A surface that mixes exposed hydrophobic side chains with carboxylates poses a chemical problem: a binder must cover the former without stripping water from the latter and leaving their charge unpaired. The site considered here, on a DUF814 domain-containing protein from Lentisphaerota, is of this kind. It includes the target's N-terminal strand and a helix and loop near its C-terminus, and an 85-residue minibinder meets it mainly with β-strands. All structures and binding outcomes described here are computed predictions, not measurements.

Target sequence: MWVYPLPQGWMAYAGKTDADNDLLSCSFARKTDYWFHAHAVPGSHVILRGPENCAPDRMLLELAAGIAAWHSKARHSGSCNVDCTLAVNVSKPPGAPPGTVSLSRSRLLKVKPGLWVDSAAPELF

Starting binder: DDYESVIFDSKKTDIKDPEELLEYYLKILGKELLEAKLIDKSKTKNGKDSYLYAFKFKSKKGINKGLVSIADGQVVINYKNKPIN

Co-folded model of the target and the binder:
């Protein structure tokens, strides 16, 4: 899996394979983590995890969604819709193939595919 | 892919300074640290410090950029394989 440090002590975790995606969504994720996947296209499952008792702000949600879009078939689009929900709302239906899950209470975030490392500390780069 | 993520257990060294930890583990990866800037300092759930640096390193192909998180006995290095030059 890929691991992306984010501001404020947050971390994003992206699956490299269908097995990683199952691990992240079914075993690694905590109930309070956020889950992301590029809408209606093949792509990584992304887990956003932060400090205890902290909710992510809009910037953190958009950064994680951008990572999901980057690790998807929509990588080169100018804009991508990304499913976003709490990990507790993600389940593996009985008999589903690797990397396939069911969502409840999801919403769409519209973001540009990309990674925060490209914009962090512009004066240094 | 264009990015790499590497996780190290910082408890395997006596190094306490975050920039020294970054430099140490970059050398293990065969990379020379050029610059680092602290971009975020926060607290973990245990009240311990969490550091996030942006940094540049020298590779065989040029100068590369990355981010490092140092917290809870872990050093998490995320860097771009493509040089910035």
């Amino acid at each position: 899996m890929w691991v992306y440090p984010l501001p404020q002590g947050w971390m994003a975790y992206a699956g490299k394979t269908d097995a990683d995606n199952d691990l992240l969504s079914c075993s690694f994720a905590r109930k309070t983590d956020y889950w992301f996947h590029a809408h209606a296209v093949p792509g990584s499952h992304v887990i956003l995890r932060g400090p205890e008792n902290c909710a992510p702000d809009r910037m953190l949600l958009e950064l994680a969604a951008g990572i999901a879009a980057w690790h998807s078939k929509a990588r080169h689009s100018g804009s991508c819709n990304v499913d976003c929900t709490l990990a507790v709302n993600v389940s593996k239906p009985p008999g589903a193939p690797p990397g396939t899950v069911s969502l409840s209470r999801s919403r769409l975030l519209k973001v540009k595919p990309g990674l925060w490392v490209d914009s962090a500390a512009p004066e240094l780069f | 892919d264009d990015y790499e993520s590497v996780i190290f257990d910082s408890k395997k060294t006596d190094i306490k300074d975050p920039e020294e930890l970054l430099e140490y583990y970059l050398k293990i990866l065969g990379k020379e640290l050029l610059e680092a800037k602290l971009i975020d300092k926060s607290k973990t759930k245990n009240g311990k410090d969490s550091y996030l640096y942006a940094f540049k390193f020298k590779s065989k192909k040029g100068i590369n950029k990355g981010l490092v998180s140092i917290a809870d006995g872990q050093v998490v290095i995320n860097y771009k394989n493509k040089p910035i030059n």

Each mutant is made from, and compared with, the best binder so far, termed the reference. Mutations are always in the binder, and are carried forward only when a mutant becomes the reference.

## Mutant 1: positions 45, 65 and 80

Lys45Tyr/Lys65Tyr/Lys80Phe is predicted to render the binder neither more nor less potent. In the reference, loop residue Lys45 touches target Glu52, while Lys65 and Lys80, on adjacent strands, form salt bridges with target Asp118. Aromatic rings cannot supply that charge, but the mutant's placement is too uncertain to show what replaces it.

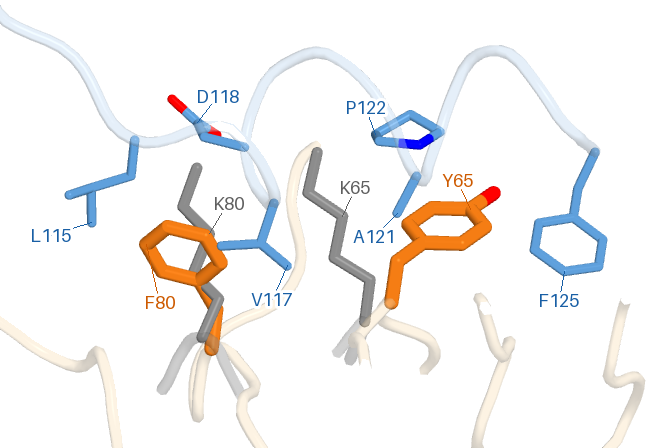
Lys65Tyr/Lys80Phe near target Asp118 and Phe125, with old side chains in gray, new ones in orange and target residues in blue. Here and below, any dashes link polar atoms that lie close in one sampled model; some don't hold up in repeat predictions, and the text doesn't count them.

## Mutant 2: positions 52, 54 and 66

For Leu52Phe/Ala54Lys/Gly66Asn, the predicted binding outlook is negative. On the third strand, Leu52 lies against target Pro5 and Trp116, and Ala54 against target Phe125; Gly66, on the fourth, only grazes the target. Each replacement is larger, so crowding is plausible, though no reliable complex is available to confirm it.

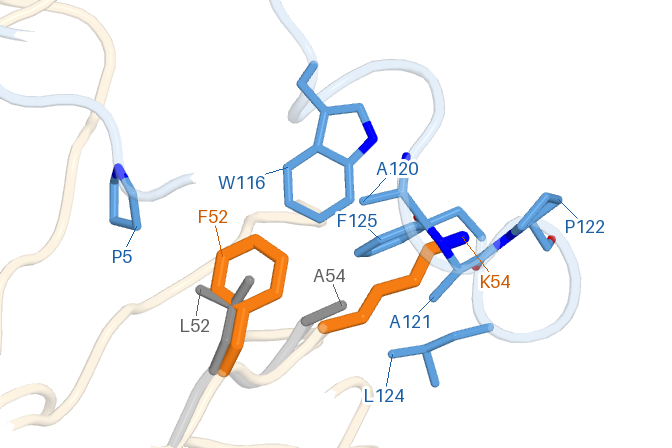
Leu52Phe/Ala54Lys laid onto the earlier design's pose, near target Pro5, Trp116 and Phe125.

## Mutant 3: positions 35, 65 and 72

Grafting Glu35Ile/Lys65Arg/Asp72Asn onto the reference greatly improves its predicted grip, and this mutant becomes the reference. Ile35, on the second strand, offers target Leu124 a hydrocarbon neighbour in place of an acid. Arg65 keeps the contact with target Phe125 but not the salt bridge to Asp118, and loop residue Asn72 now brushes target Gly9. Shedding negative charge may suit this acidic site, although no single mutation can be credited.

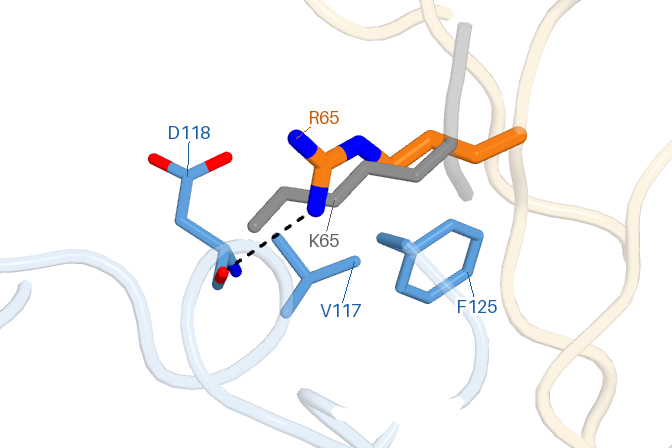
Lys65Arg beside target Val117, Asp118 and Phe125.

## Mutant 4: position 42

Ser42Asn leaves the binder about as potent as before in the prediction. Both small polar side chains rest against target Gln8 from the second strand, and the amide apparently adds nothing useful.

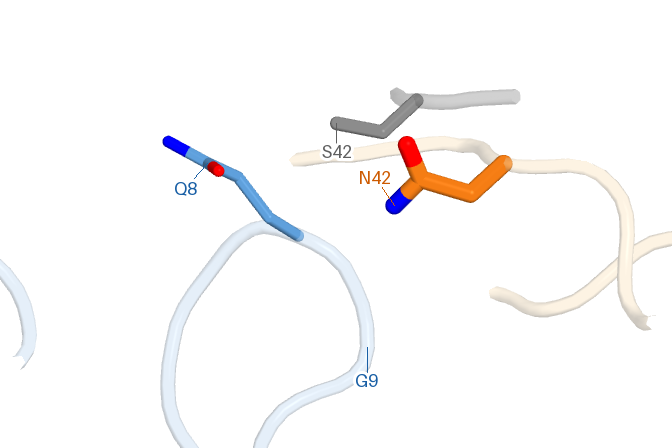
Ser42Asn beside target Gln8 and Gly9.

## Mutant 5: positions 3 and 65

The computed outlook for Tyr3Phe/Arg65Lys is strongly negative. Tyr3, on the first strand, sets its ring against target Tyr4, Leu115 and Val117 and hydrogen-bonds to Asp118. The mutant lacks both that hydroxyl and the guanidinium at position 65, which lies near target Phe125. Its binding mode is unresolved, and either loss could be responsible.

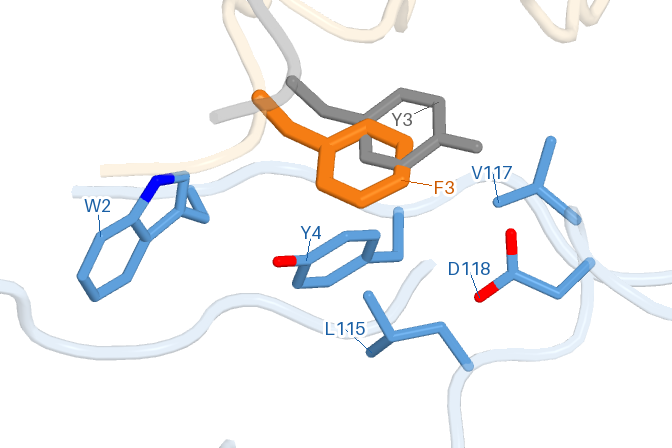
Tyr3Phe among target Tyr4, Leu115, Val117 and Asp118.

## Mutant 6: positions 3, 46 and 50

Introducing Tyr3Asn/Asn46Asp/Ser50Tyr leaves the modelled grip essentially unchanged. Asn3 gives up the tyrosine's contacts and makes a backbone hydrogen bond to target Trp2, while Asp46 loses a marginal contact with target Glu52. Tyr50 reaches further from the third strand than serine, meeting target Gly9 and hydrogen-bonding to the backbone of Leu6. Gains may offset losses here.

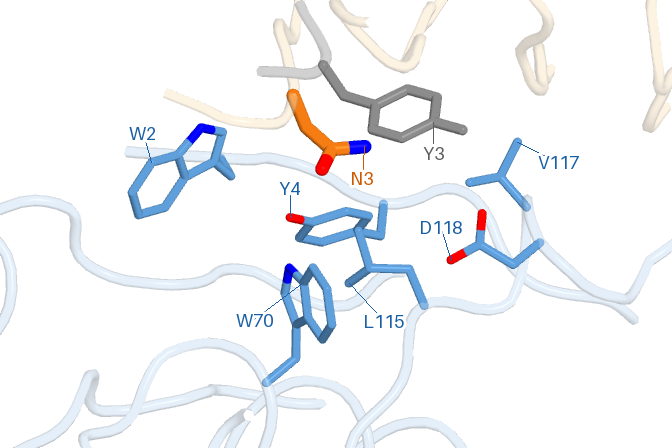
Tyr3Asn with target Trp2, Tyr4, Val117 and Asp118.

## Mutant 7: position 65

Arg65Met is expected to make the binder less potent. Methionine still contacts target Phe125, so a long nonpolar chain appears insufficient. The guanidinium may matter through its affinity for aromatic rings or its attraction to nearby acids, even without a steady salt bridge.

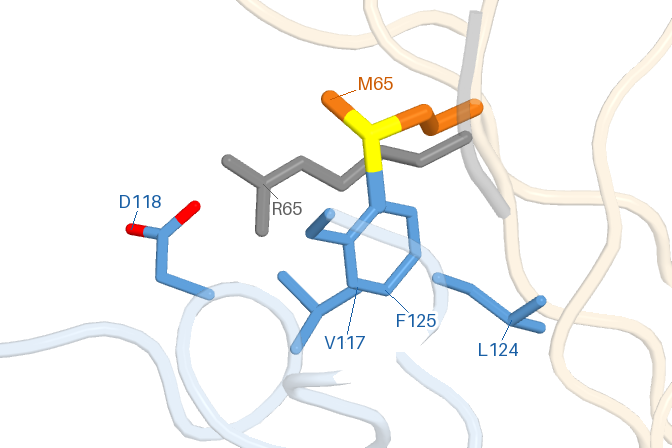
Arg65Met near target Asp118, Leu124 and Phe125.

## Mutant 8: positions 2 and 76

Asp2Leu/Val76Ile has a strongly negative predicted outlook. In the reference, Asp2, near the binder's N-terminus, touches target Trp2, and Val76, on the fifth strand, touches target Met11. Greater hydrophobicity might seem to suit both partners, but the mutant cannot be placed reliably and the contacts offer no explanation.

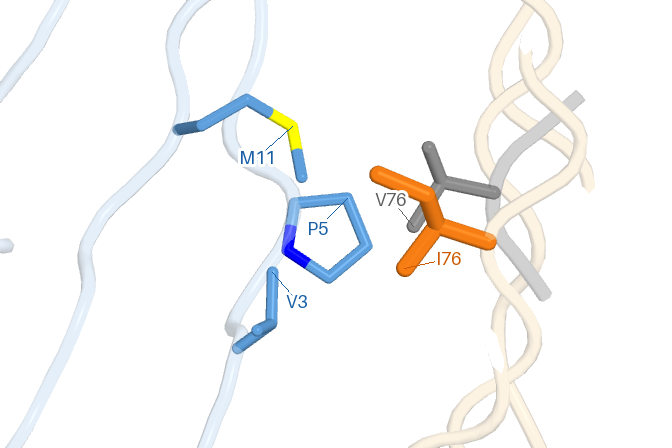
Val76Ile near target Val3, Pro5 and Met11.

## Mutant 9: positions 56 and 78

Adding Lys56Trp/Asn78Ile markedly tightens the predicted grip, and both mutations enter the reference. On the third strand, Trp56 trades lysine's contact with target Phe125 and hydrogen bond to the Leu124 backbone for contacts with Pro122 and Leu124. On the fifth, Ile78 gives up a hydrogen bond to the backbone of target Val3, keeps Pro5 and reaches Val117. Better burial of nonpolar surface probably outweighs the lost bonds, though the two contributions cannot be separated.

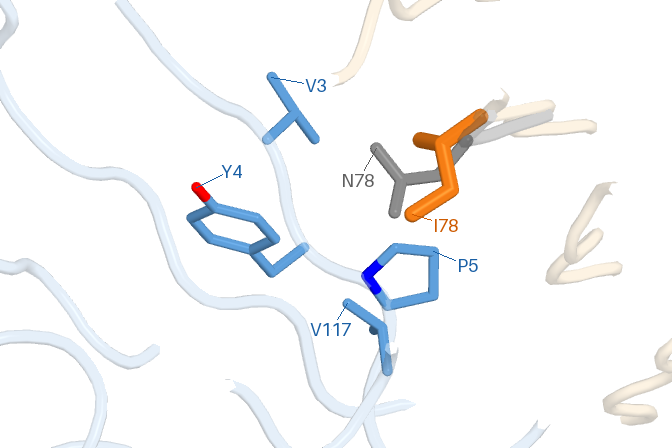
Asn78Ile among target Val3, Tyr4, Pro5 and Val117.

## Mutant 10: positions 2 and 3

Asp2Glu/Tyr3Phe renders the binder less potent in the prediction. Glu2 adds a hydrogen bond to target Trp2. Phe3 retains the ring contacts with target Tyr4, Leu115 and Val117, but now lies against Asp118 with no means of hydrogen-bonding to it. That unsatisfied carboxylate is a plausible, though not isolated, cause.

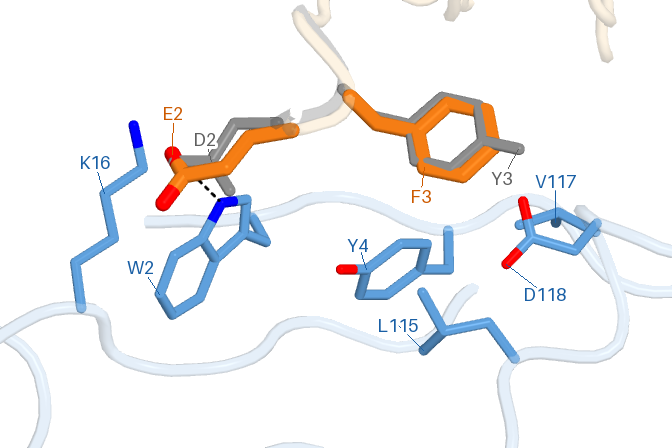
Asp2Glu/Tyr3Phe near target Trp2, Tyr4, Val117 and Asp118.

## Mutant 11: positions 3, 40 and 78

For Tyr3Asn/Asp40Glu/Ile78Leu, the modelled outlook is strongly negative. The mutations remove the ring at position 3, reshape the side chain facing target Pro5 and Val117, and lengthen Asp40, which hydrogen-bonds from the second strand to the backbone of target Gln8. No dependable complex emerges, and since Asn3 is tolerated in mutant 6, it cannot simply be blamed.

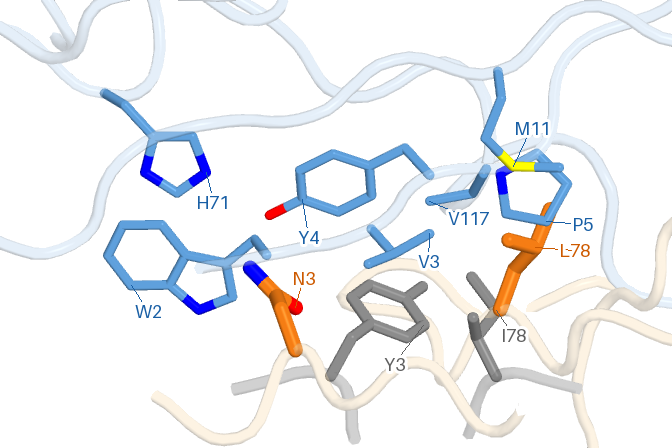
Tyr3Asn/Ile78Leu laid onto the earlier design's pose, near target Trp2, Tyr4, Pro5 and Val117.

## Mutant 12: positions 65 and 78

Grafting Arg65Asp/Ile78Leu onto the reference loosens its predicted grip. Leu78 meets target Pro5 and Val117 as isoleucine does. Arg65 only skims target Pro122 in this reference, and Asp65 has no lasting contact. Charge reversal near the target's acids may be the cost, but an effect of leucine's different branching is not excluded.

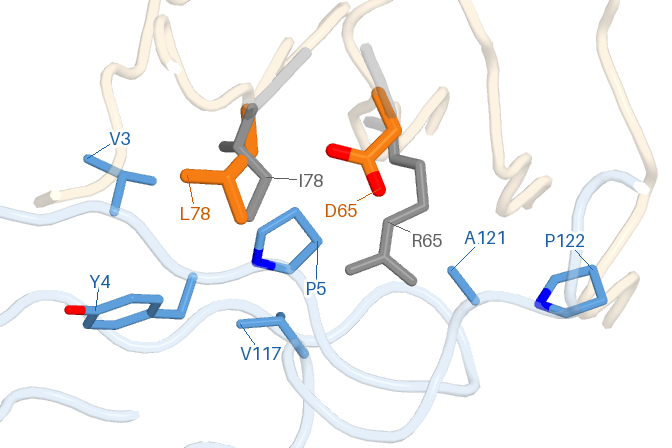
Arg65Asp/Ile78Leu near target Pro5, Val117 and Pro122.

## Mutant 13: positions 56, 65 and 78

Trp56Lys/Arg65Lys/Ile78Asn is predicted to make the binder far less potent. These reversions restore the hydrogen bonds to the backbones of target Leu124 and Val3, and Lys65 regains its salt bridge to target Asp118 as Lys80 loses its own. Position 56 no longer reaches target Pro122, nor position 78 Val117. Recovered polar bonds seemingly fail to repay the lost nonpolar contact and guanidinium.

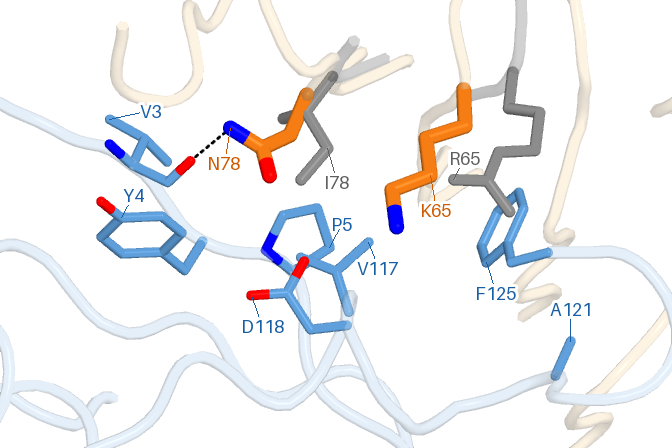
Arg65Lys/Ile78Asn near target Val3, Pro5, Asp118 and Phe125.

## Mutant 14: positions 2 and 45

The expected binding outlook for Asp2Leu/Lys45His is negative. Leu2 leaves target Trp2 for Trp70. His45 still touches target Asn53, but loses lysine's hydrogen bond to that residue's backbone and its contact with Cys54. Either change could be responsible, although both mutants containing Leu2 fare worse than their references.

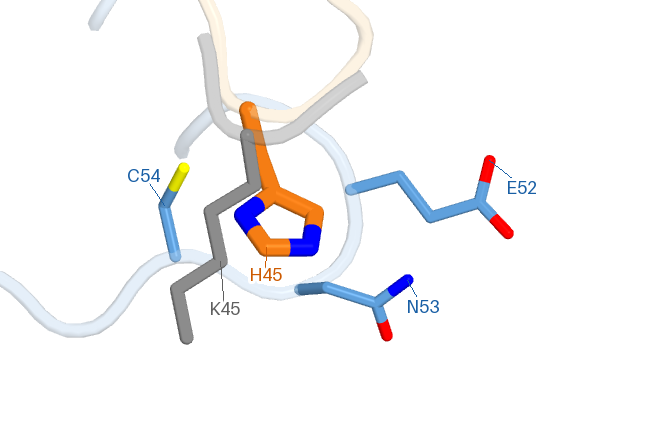
Lys45His beside target Glu52, Asn53 and Cys54.

## Mutant 15: position 56

Placing Trp56Arg in the reference greatly strengthens its computed grip, and the mutation is carried forward. Arginine loses target Pro122 but keeps its contact with Leu124 and hydrogen-bonds to that residue's backbone. Elsewhere, Tyr3 gains target Phe125, Ile35 returns to target Leu124, and Lys37 meets target Glu123. A long, cationic hydrogen-bond donor seems to suit this acidic tail better than an indole. Lysine makes the same bond, however, and the two are never compared directly.

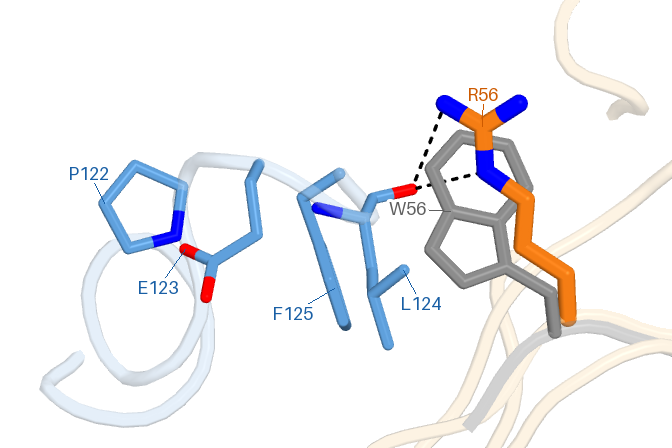
Trp56Arg against target Pro122, Glu123, Leu124 and Phe125.

## Mutant 16: position 3

Tyr3Phe alone lowers the binder's predicted potency. The ring stays against target Tyr4 and Val117, but the hydrogen bond to Asp118 disappears, along with contacts to Leu115 and Phe125. Only the hydroxyl differs, which suggests that it both satisfies the carboxylate and positions the ring, consistent with mutants 5 and 10.

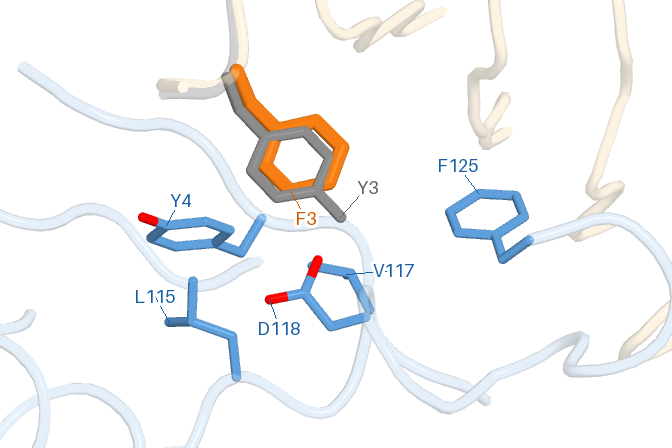
Tyr3Phe among target Tyr4, Leu115, Val117, Asp118 and Phe125.

## Mutant 17: positions 50, 65 and 72

Ser50Tyr/Arg65Asp/Asn72Asp carries a strongly negative outlook in the prediction. Tyr50 makes fuller contact with target Gln8 and Gly9, and Asp65 still touches target Phe125, but Asp72 loses asparagine's hydrogen bond to the backbone of target Gly9. As Tyr50 is tolerated in mutant 6, the new carboxylates are the likelier, though unproven, cause.

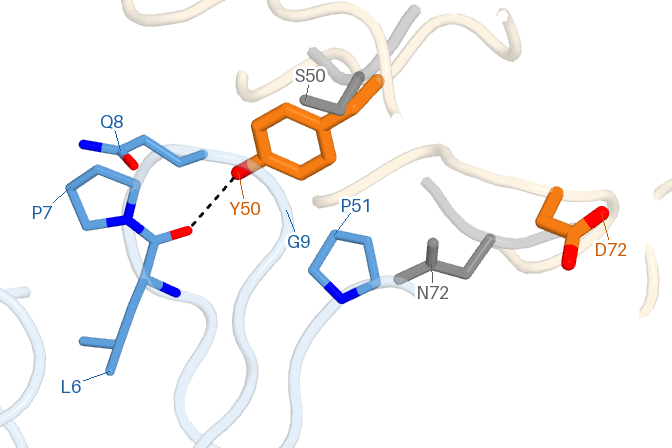
Ser50Tyr/Asn72Asp near target Leu6, Gln8 and Gly9.

## Mutant 18: position 45

Grafting Lys45Gln onto the reference leaves its predicted grip about the same. Glutamine preserves the contact with target Cys54 and adds a hydrogen bond to the backbone of Ala55. Positive charge thus appears dispensable in this loop, and the new bond brings no clear advantage.

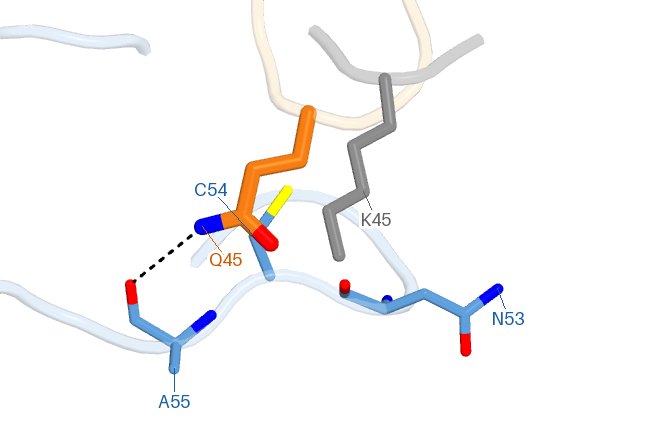
Lys45Gln beside target Asn53, Cys54 and Ala55.

## The final binder and the requirements of the site

The best design is mutant 15, which differs from the start by Glu35Ile/Lys56Arg/Lys65Arg/Asp72Asn/Asn78Ile. It is predicted to bind far better, and its interface is modelled with confidence.

Final binder: DDYESVIFDSKKTDIKDPEELLEYYLKILGKELLIAKLIDKSKTKNGKDSYLYAFRFKSKKGINRGLVSIANGQVVIIYKNKPIN

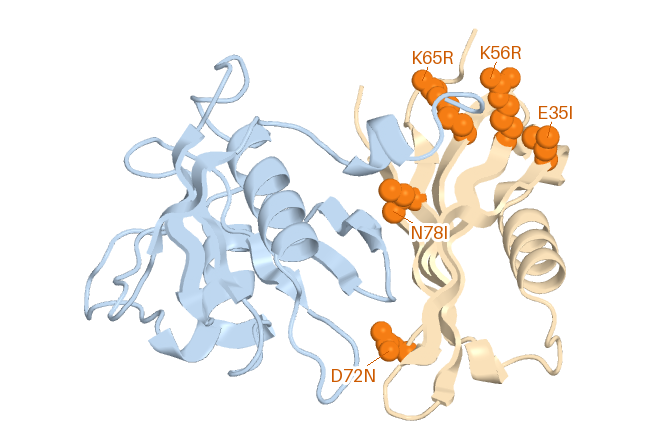
The final complex, with the target in pale blue, the binder in pale orange and side chains that differ from the start as orange spheres.

The predictions favor an aliphatic centre, with binder Ile39 and Leu52 against target Trp116, Leu67 and Ile78 against target Val117, and Val76 against target Met11. Around it, they favor side chains that combine surface contact with polar chemistry: Tyr3 hydrogen-bonding to target Asp118, Arg56 holding the backbone of target Leu124, and Arg65 beside target Phe125. Single mutations support these three choices, whereas Ile35, Asn72 and Ile78 are supported only in combination. Binder Lys37 and Lys80 pair with target Glu123 and Asp118, while Asp40 and Asn72 hydrogen-bond to the backbone of the target's Gln8–Gly9 loop.

Binder positions 42 and 45 accept other polar residues without predicted gain. The predictions disfavor phenylalanine at 3 and methionine at 65. Less certainly, because these changes occur only alongside others, they disfavor acids at 65 and 72, leucine at 2 and 78, and added bulk at 52, 54, 66 and 76.